A tyrosine on a strand of the target, a DUF3859 domain-containing protein from Spirosoma, lies where both helices of a 63-residue minibinder can reach it. Nearby, an extended stretch of the target offers backbone hydrogen bonds and a mix of charged and nonpolar side chains.

Target: MGSNARLINYGVCRPTMESVSSAPLSPTGYHFGAEDLIFMEKVDRVKLKRGLVFGISYQVEGPQNAFLCRILHPILINPTTGKAYKETIEEKYSSADGGNFDYYRIEHAWEMISGKWIFQIEQFGRILLEKSFELYD

Starting binder: MKNPWEGYESEEDYIKQEIKDEIIREFAQELKEFLDEQKLSDKEKKKIFDKLQKKLKELLAKI

The predicted pose of the binder on its target:
Amino acid sequence: MGSNARLINYGVCRPTMESVSSAPLSPTGYHFGAEDLIFMEKVDRVKLKRGLVFGISYQVEGPQNAFLCRILHPILINPTTGKAYKETIEEKYSSADGGNFDYYRIEHAWEMISGKWIFQIEQFGRILLEKSFELYD
Amino acid sequence: MKNPWEGYESEEDYIKQEIKDEIIREFAQELKEFLDEQKLSDKEKKKIFDKLQKKLKELLAKI
């Protein structure tokens, strides 16, 4: 019996007590983590701005196991490395209470790309949950 | 959920934490630039980056 995921909240949000770690495979080379994620506006059409944070919170039910958060986004080109990215991936593990959240922080001008940004929670090649955002200028 | 400090004891506490988070993010960018200028392997750069970021967060938690 596999895991299930259920969307709890989504939209423009504010992470608290952030941490930053090296993530060489991400567009920026960073991974942001937070102790909590506070949802400010429950919207799925979001205006781009420097410093925008948007994301989802969700429940994962079933056996504890690894899963992925995949964010599909327009092609981002890091000007320092010249590398192009069409997705950002984080490996995660089920929490004991099943509560999880993921977000993207738009930091740089080269990340401010309008279009569809899609959060997918995936396990063993199966998409458990998908939430789409439309980012516009 | 109109005010930005909901979940904090005061606006002052929210502002204080936001400043700490900004320092963490700004230092991360500068540290990565510095490490990329060094003749270090990716593994060595990640180890140094993560260690210093963790220490910075610990120091800021004392404020």
């Amino acid at each position: 019996m596999g895991s299930n995921a259920r969307l709890i909240n989504y939209g423009v949000c504010r992470p608290t007590m952030e941490s930053v770690s090296s993530a060489p495979l991400s567009p920026t080379g960073y991974h942001f983590g937070a102790e909590d994620l506070i949802f400010m506006e429950k919207v799925d059409r979001v205006k781009l701005k420097r410093g925008l944070v948007f994301g989802i919170s969700y429940q994962v039910e079933g056996p504890q196991n690894a899963f992925l958060c995949r964010i599909l986004h327009p092609i981002l080109i890091n000007p320092t490395t010249g590398k192009a990215y069409k997705e950002t991936i984080e490996e995660k593990y089920s929490s004991a209470d099943g509560g999880n959240f993921d977000y993207y922080r738009i930091e740089h001008a080269w990340e401010m790309i309008s279009g569809k940004w899609i959060f997918q929670i995936e396990q063993f090649g199966r998409i458990l949950l998908e939430k789409s955002f439309e980012l516009y200028d | 959920m109109k005010n930005p400090w909901e979940g904090y004891e005061s606006e002052e506490d929210y502002i204080k934490q936001e400043i700490k988070d900004e320092i963490i993010r700004e230092f991360a960018q500068e540290l990565k630039e510095f490490l990329d200028e060094q003749k270090l392997s990716d593994k060595e750069k990640k180890k140094i980056f993560d260690k210093l970021q963790k220490k910075l967060k610990e120091l800021l938690a004392k404020i």

All structures and binding effects here come from computation, not measurement. Each design makes substitutions in the reference, the best binder so far, which at first is the starting sequence.

Design 1. In the binder's opening loop, Pro4 makes a backbone hydrogen bond to target Arg14, and Tyr8 rests against target Arg14 and Thr16. What would you expect from p.Pro4Val with p.Tyr8Arg?

Prediction: Expect much weaker binding, probably. No reliable placement of the binder emerges. An arginine beside target Arg14 may be repelled, and losing proline may loosen the loop.

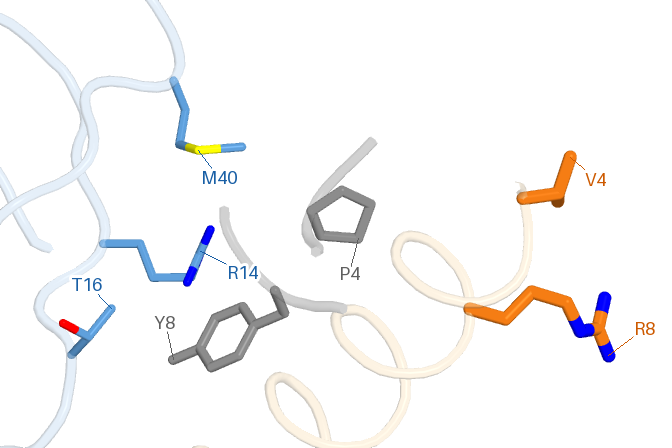
Substitutions p.Tyr8Arg and p.Pro4Val are overlaid on the reference pose near target Arg14 and Thr16, with old side chains gray, new ones orange and target residues blue. Only one of the repeated predictions is pictured each time, with dashes for its possible hydrogen bonds; the text follows the consensus of the predictions, so the two can differ.

Design 2. Binder Asp21 hydrogen-bonds to the backbone of target Met17 and Glu18, while Lys32, also in the first helix, leans on target Tyr30. Do p.Asp21Met and p.Lys32Ile reduce affinity?

Prediction: Yes, modelled affinity falls sharply, and the binding arrangement is uncertain. Methionine cannot reproduce aspartate's hydrogen bonds, a plausible cause, though the isoleucine may contribute.

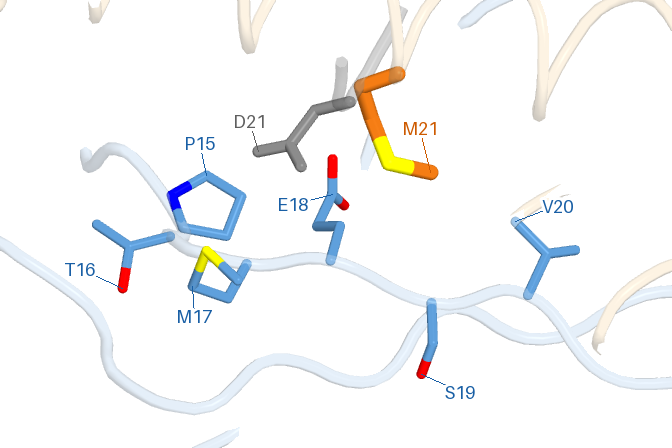
Substitution p.Asp21Met is shown beside target Met17, Glu18 and Ser19.

Design 3. Binder Gln17 lies against target Met17, one helical turn from the backbone-binding Asp21. Is p.Gln17Phe with p.Asp21Lys deleterious to binding?

Prediction: Yes, it is expected to be severely deleterious. The new contacts cannot be trusted, but lysine is long and donates hydrogen bonds, so it probably cannot replace a short acceptor.

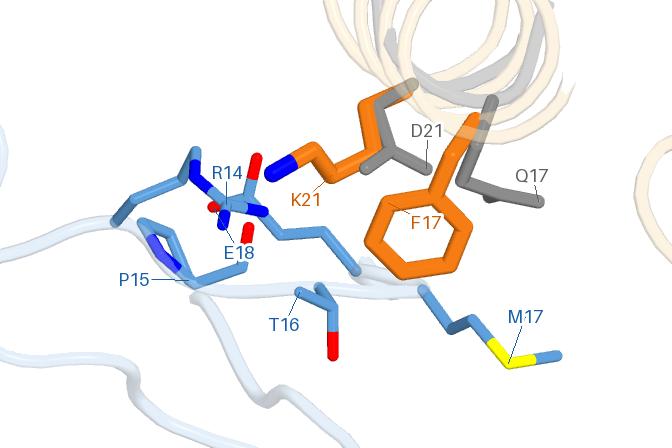
Substitutions p.Asp21Lys and p.Gln17Phe are overlaid on the reference pose near target Met17 and Glu18.

Design 4. Binder Arg25 forms a salt bridge with target Glu18 and lies against target Phe32 and Arg105. Lys57, in the binder's second helix, hydrogen-bonds to the backbone of target Met17 and Glu18. Are p.Arg25Gln and p.Lys57His likely to reinforce the interaction?

Prediction: No, it is predicted to be badly undermined, with no settled geometry. Removing two positive charges around target Glu18 may be responsible.

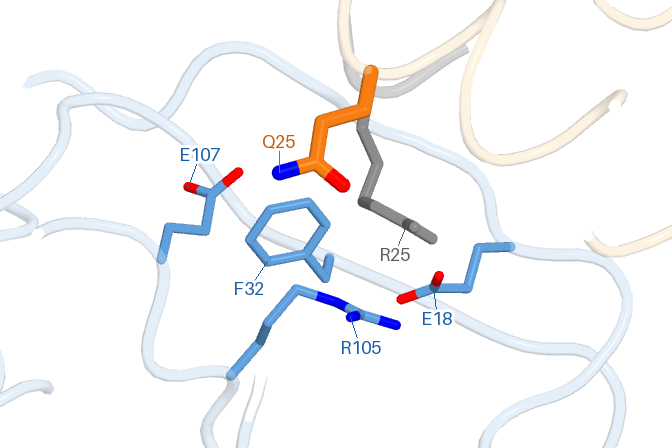
Substitution p.Arg25Gln is overlaid on the reference pose among target Glu18, Phe32 and Arg105.

Design 5. Binder Ile24 and Gln53 meet target Val20 from different helices. Do p.Ile24His and p.Gln53Phe leave the target bound more firmly than the reference does?

Prediction: No, far less firmly in the model, which finds no convincing fit. Two rigid rings may crowd the small valine.

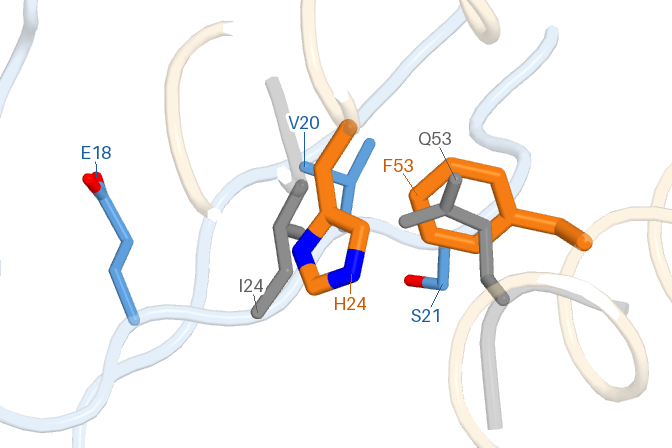
Substitutions p.Ile24His and p.Gln53Phe appear with target Glu18, Val20 and Ser21.

Design 6. In the binder's loop, Met1 only grazes target Met40, and Trp5 brushes target Arg14. What is the call on p.Met1Ile with p.Trp5Tyr: keep, cut or indifferent?

Prediction: Cut; computed binding worsens, and the binder's position is unclear. Such faint original contacts do not explain the loss.

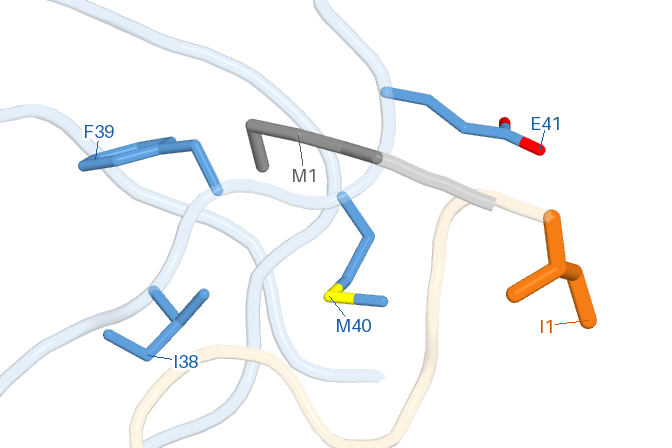
Substitution p.Met1Ile is overlaid on the reference pose near target Ile38, Phe39 and Met40.

Design 7. Binder Arg25 pairs with target Glu18, and binder Gln53 touches target Val20. What would you expect from p.Arg25Ser with p.Gln53Met?

Prediction: Expect far weaker binding, with no dependable structure for the complex. Serine gives up both the charge and the reach of arginine, which seems the likelier cost, although the two substitutions are not separated.

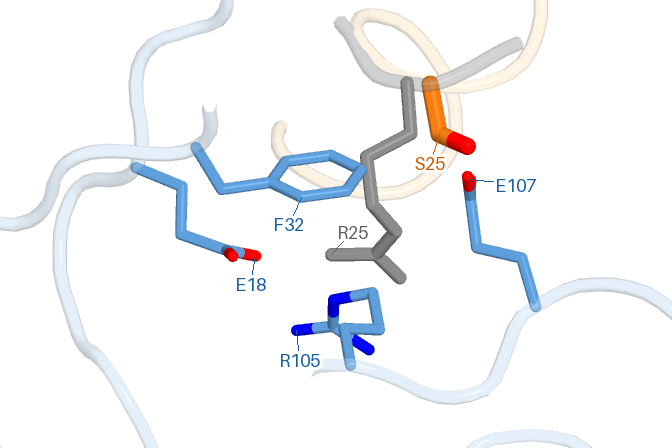
Substitution p.Arg25Ser is overlaid on the reference pose by target Glu18, Phe32 and Arg105.

Design 8. Binder Asp13 has no steady contact, whereas binder Lys57 bonds to the target backbone and rests on target Ser19. Do p.Asp13Glu and p.Lys57Arg reduce affinity?

Prediction: Yes, predicted affinity decreases, and the placement is doubtful. Both charges are conserved, so shape may matter: arginine's broad, flat tip might not fit where lysine's amine does.

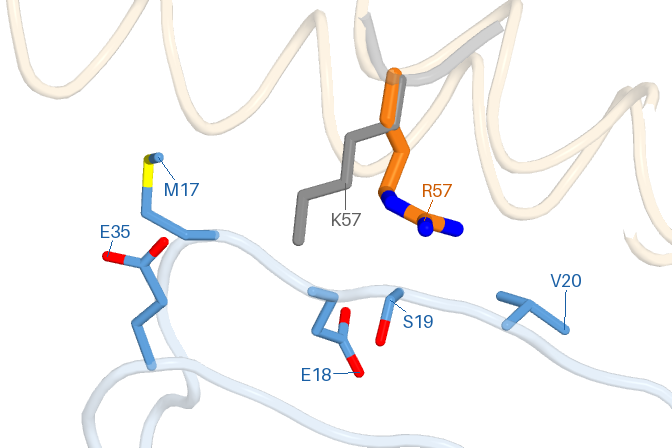
Substitution p.Lys57Arg is shown with target Met17, Glu18 and Ser19.

Design 9. Binder Met1 skims target Met40, and binder Asp21 makes its hydrogen bonds close to the like charge of target Glu18. Is p.Met1Gly with p.Asp21Asn deleterious?

Prediction: Yes, it is modelled as deleterious, and its contacts remain unresolved. Asparagine removes the repulsion at similar size, but may accept hydrogen bonds less strongly. Glycine's share is unknown.

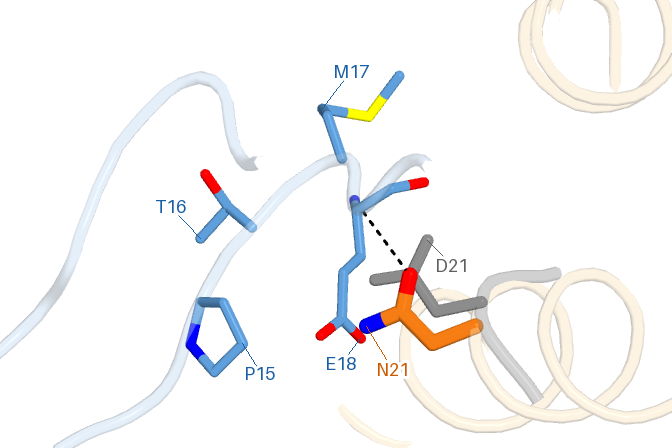
Substitution p.Asp21Asn appears beside target Thr16, Met17 and Glu18.

Design 10. Again, binder Met1 hardly reaches target Met40, and binder Asp21 engages the backbone of target Met17 and Glu18. Are p.Met1Ile and p.Asp21His likely to reinforce the interaction?

Prediction: No, it is expected to be greatly undermined, with no clear binding mode. All four replacements of Asp21 accompany losses, the mildest with asparagine. This suggests a need for a compact acceptor, though each comes with a second substitution.

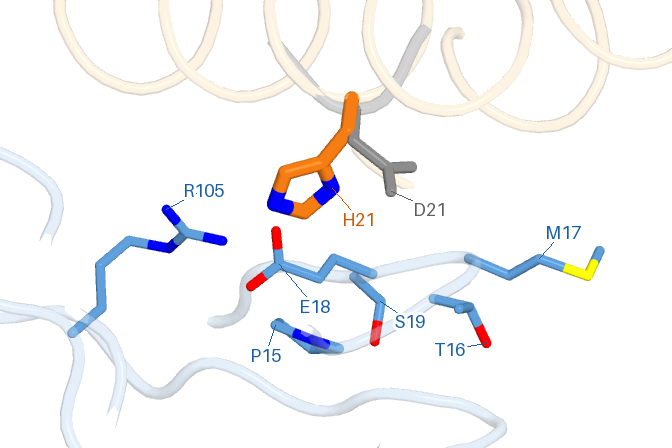
Substitution p.Asp21His is overlaid on the reference pose near target Met17, Glu18 and Arg105.

Design 11. Binder Ile24 sits against target Val20, and binder Gln29 makes a backbone hydrogen bond to target Tyr30. Do p.Ile24Phe and p.Gln29Met leave the target more firmly bound?

Prediction: No, the computed hold is much less firm, and the orientation is unreliable. Like histidine earlier, phenylalanine may be too bulky at position 24.

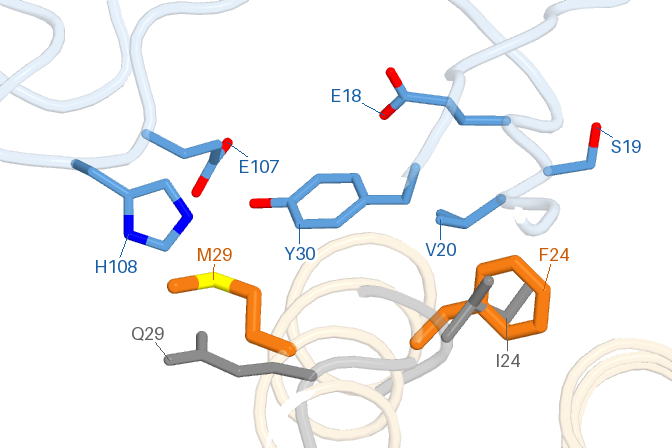
Substitutions p.Ile24Phe and p.Gln29Met are shown with target Val20, Tyr30 and His108.

Design 12. Binder Ala28 nestles against target Val20 and bonds through its backbone to target Tyr30, while binder Met1 makes glancing contact with target Met40. Keep, cut or indifferent for p.Met1Leu with p.Ala28Met?

Prediction: Cut; predicted binding worsens greatly, and no trustworthy complex results. A long side chain in alanine's place could push the helix off the target.

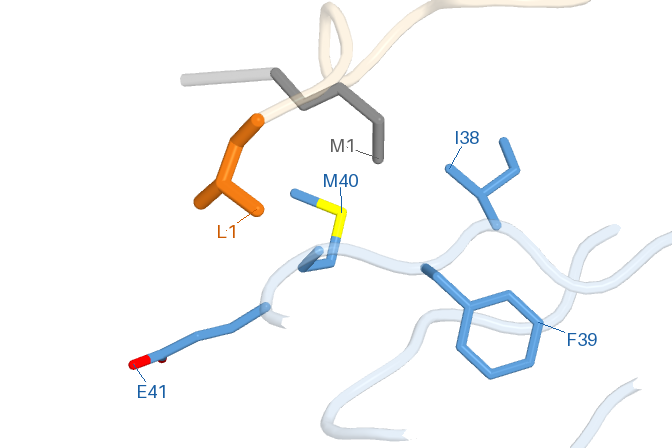
Substitution p.Met1Leu appears near target Ile38, Phe39 and Met40.

Design 13. Binder Arg25 contacts target Glu18, Phe32 and Arg105, and binder Ala28 adjoins target Val20. What would you expect from p.Arg25Met with p.Ala28Leu?

Prediction: Expect much weaker binding, with an ill-defined interface. Methionine cannot form the salt bridge, and leucine at position 28 probably raises the same space problem as methionine does there.

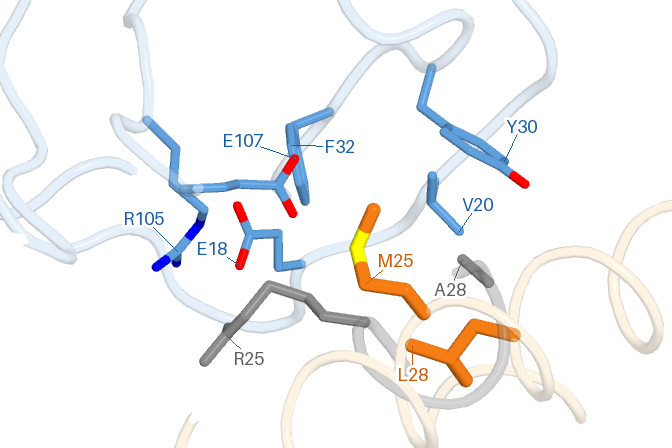
Substitutions p.Arg25Met and p.Ala28Leu are shown among target Glu18, Val20, Tyr30 and Phe32.

Design 14. Binder Gln29 and Lys32 both engage target Tyr30, through a backbone hydrogen bond and through packing, respectively. Do p.Gln29Ser and p.Lys32Met reduce affinity?

Prediction: No, modelled affinity rises greatly, and this design becomes the reference. Ser29 hydrogen-bonds to target His108, while Met32 lies across target Gly29 and Tyr30. Elsewhere, binder Asp36 gains contact with target Thr81, and binder Asp42 with target Pro24. The binder loses hydrogen bonds from Glu6 to target Arg14 and from Lys46 to target Ser22, along with the packing of Asp21 against target Met17.

Flexible, uncharged methionine plausibly suits the surface made by a glycine and an aromatic ring, while serine supplies a short polar link. Neither can be credited alone.

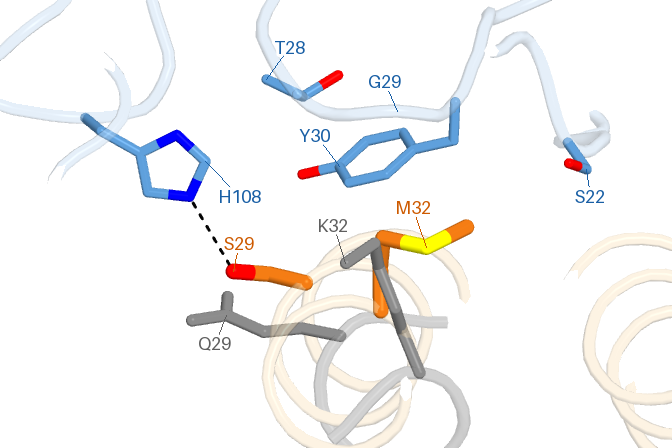
Substitutions p.Lys32Met and p.Gln29Ser appear with target Gly29, Tyr30 and His108.

Design 15. In the reference, now carrying Ser29 and Met32, Asp36 touches target Thr81 and Lys46 rests on target Ser22. Is p.Asp36Gln with p.Lys46Ala deleterious?

Prediction: No, it is predicted to be advantageous, and both substitutions join the reference. Gln36 keeps the contact with target Thr81 and adds hydrogen bonds to target Asn78 and the backbone of target Thr28. Ala46 scarcely reaches target Ser22, which gains a hydrogen bond from binder Asp50. Glutamine's extra length and donor group probably let it bridge these parts of the target, though trimming the lysine may also help.

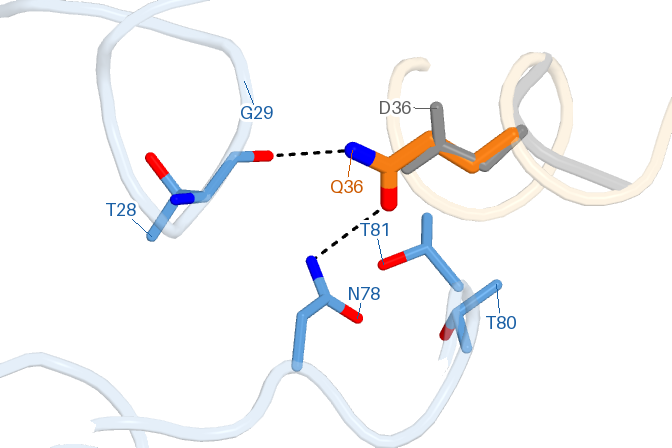
Substitution p.Asp36Gln is shown beside target Thr28, Asn78 and Thr81.

Design 16. Binder Gln17 still meets target Met17, and binder Arg25 still pairs with target Glu18, close to the like-charged target Arg105. Are p.Gln17Arg and p.Arg25Val likely to reinforce the interaction?

Prediction: No, the computed interaction is undermined. Arg17 stays against target Met17, and Val25 against target Phe32 and Arg105, but the salt bridge is gone. Binder Tyr8 and Tyr14 lose their packing with target Thr16 and Arg14, respectively, while binder Gln53 gains contact with target Val20. Every design replacing Arg25 fares worse, suggesting that its salt bridge outweighs the nearby repulsion.

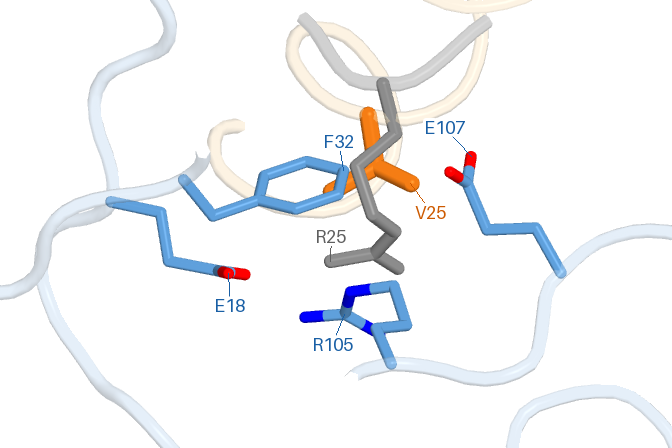
Substitution p.Arg25Val appears among target Glu18, Phe32 and Arg105.

Design 17. Binder Pro4 bonds through its backbone to target Arg14, and binder Asp42 leans on target Pro24. Do p.Pro4Leu and p.Asp42Asn leave the target more firmly bound?

Prediction: No, it is expected to be bound less firmly. Both contacts survive, and binder Glu33 gains one with target Thr80, so the contacts do not explain the decline. Proline's rigidity may matter.

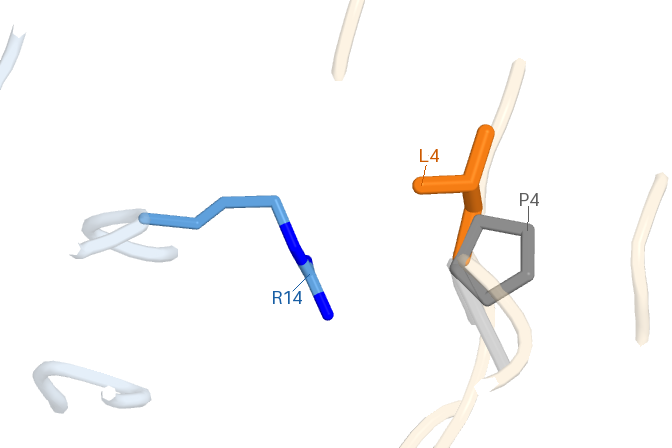
Substitution p.Pro4Leu is shown next to target Arg14.

Design 18. Binder Pro4 has its backbone bond to target Arg14, and binder Ser29 hydrogen-bonds to target His108. Keep, cut or indifferent for p.Pro4Ile with p.Ser29His?

Prediction: Cut; modelled binding worsens. Ile4 retains the backbone bond, and His29 both bonds to and presses against target His108, leaving no lost contact to blame. Valine, leucine and isoleucine at position 4 all accompany losses, consistent with proline holding the loop in shape.

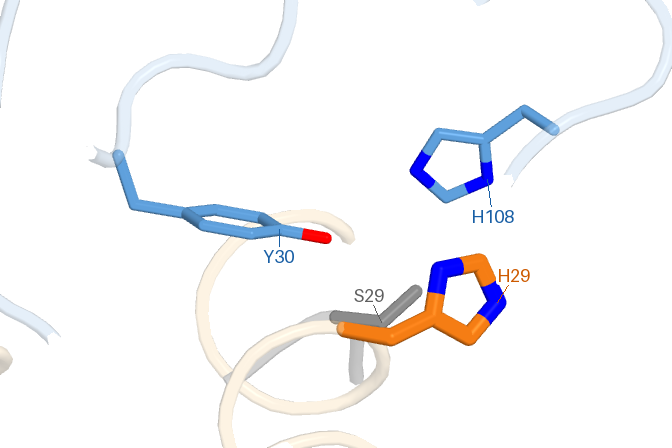
Substitution p.Ser29His appears with target Tyr30 and His108.

The best overall is design 15, which carries p.Gln29Ser, p.Lys32Met, p.Asp36Gln and p.Lys46Ala. It is predicted to bind far better than the starting binder, with a confidently modelled interface.

Final binder: MKNPWEGYESEEDYIKQEIKDEIIREFASELMEFLQEQKLSDKEKAKIFDKLQKKLKELLAKI

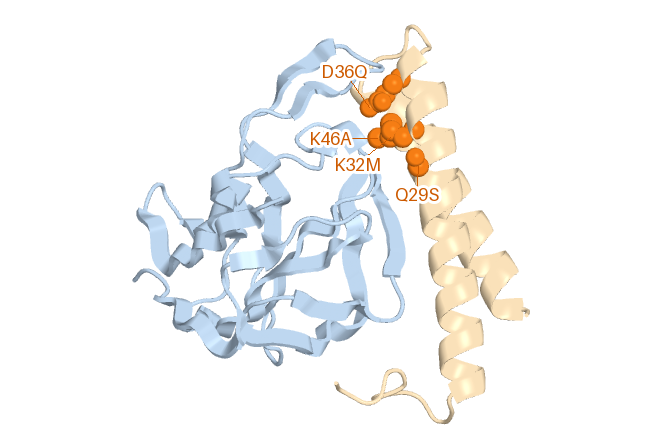
The final complex shows the target in pale blue and the binder in pale orange, with side chains that differ from the start as orange spheres.

Against this target, the predictions favor a binder that satisfies the exposed backbone with polar side chains: a compact acceptor at Asp21 and an amine at Lys57 for target Glu18, and Asp50 for target Ser22. They favor a positive Arg25 opposite target Glu18, with a small Ala28 and an aromatic Phe49 over target Val20 and Tyr30, although Phe49 is never varied.

The predicted gains center on the later turns of the first helix: a small polar residue at 29 for target His108, a flexible nonpolar one at 32 for target Gly29 and Tyr30, and a long amide at 36 for target Thr28 and Asn78, accompanied by alanine at 46 in the second helix. Because substitutions come in pairs, each preference is an inference. With that caution, the predictions argue against rings at binder position 24, bulk at 28, and replacing Pro4, Asp21, Arg25 or Lys57.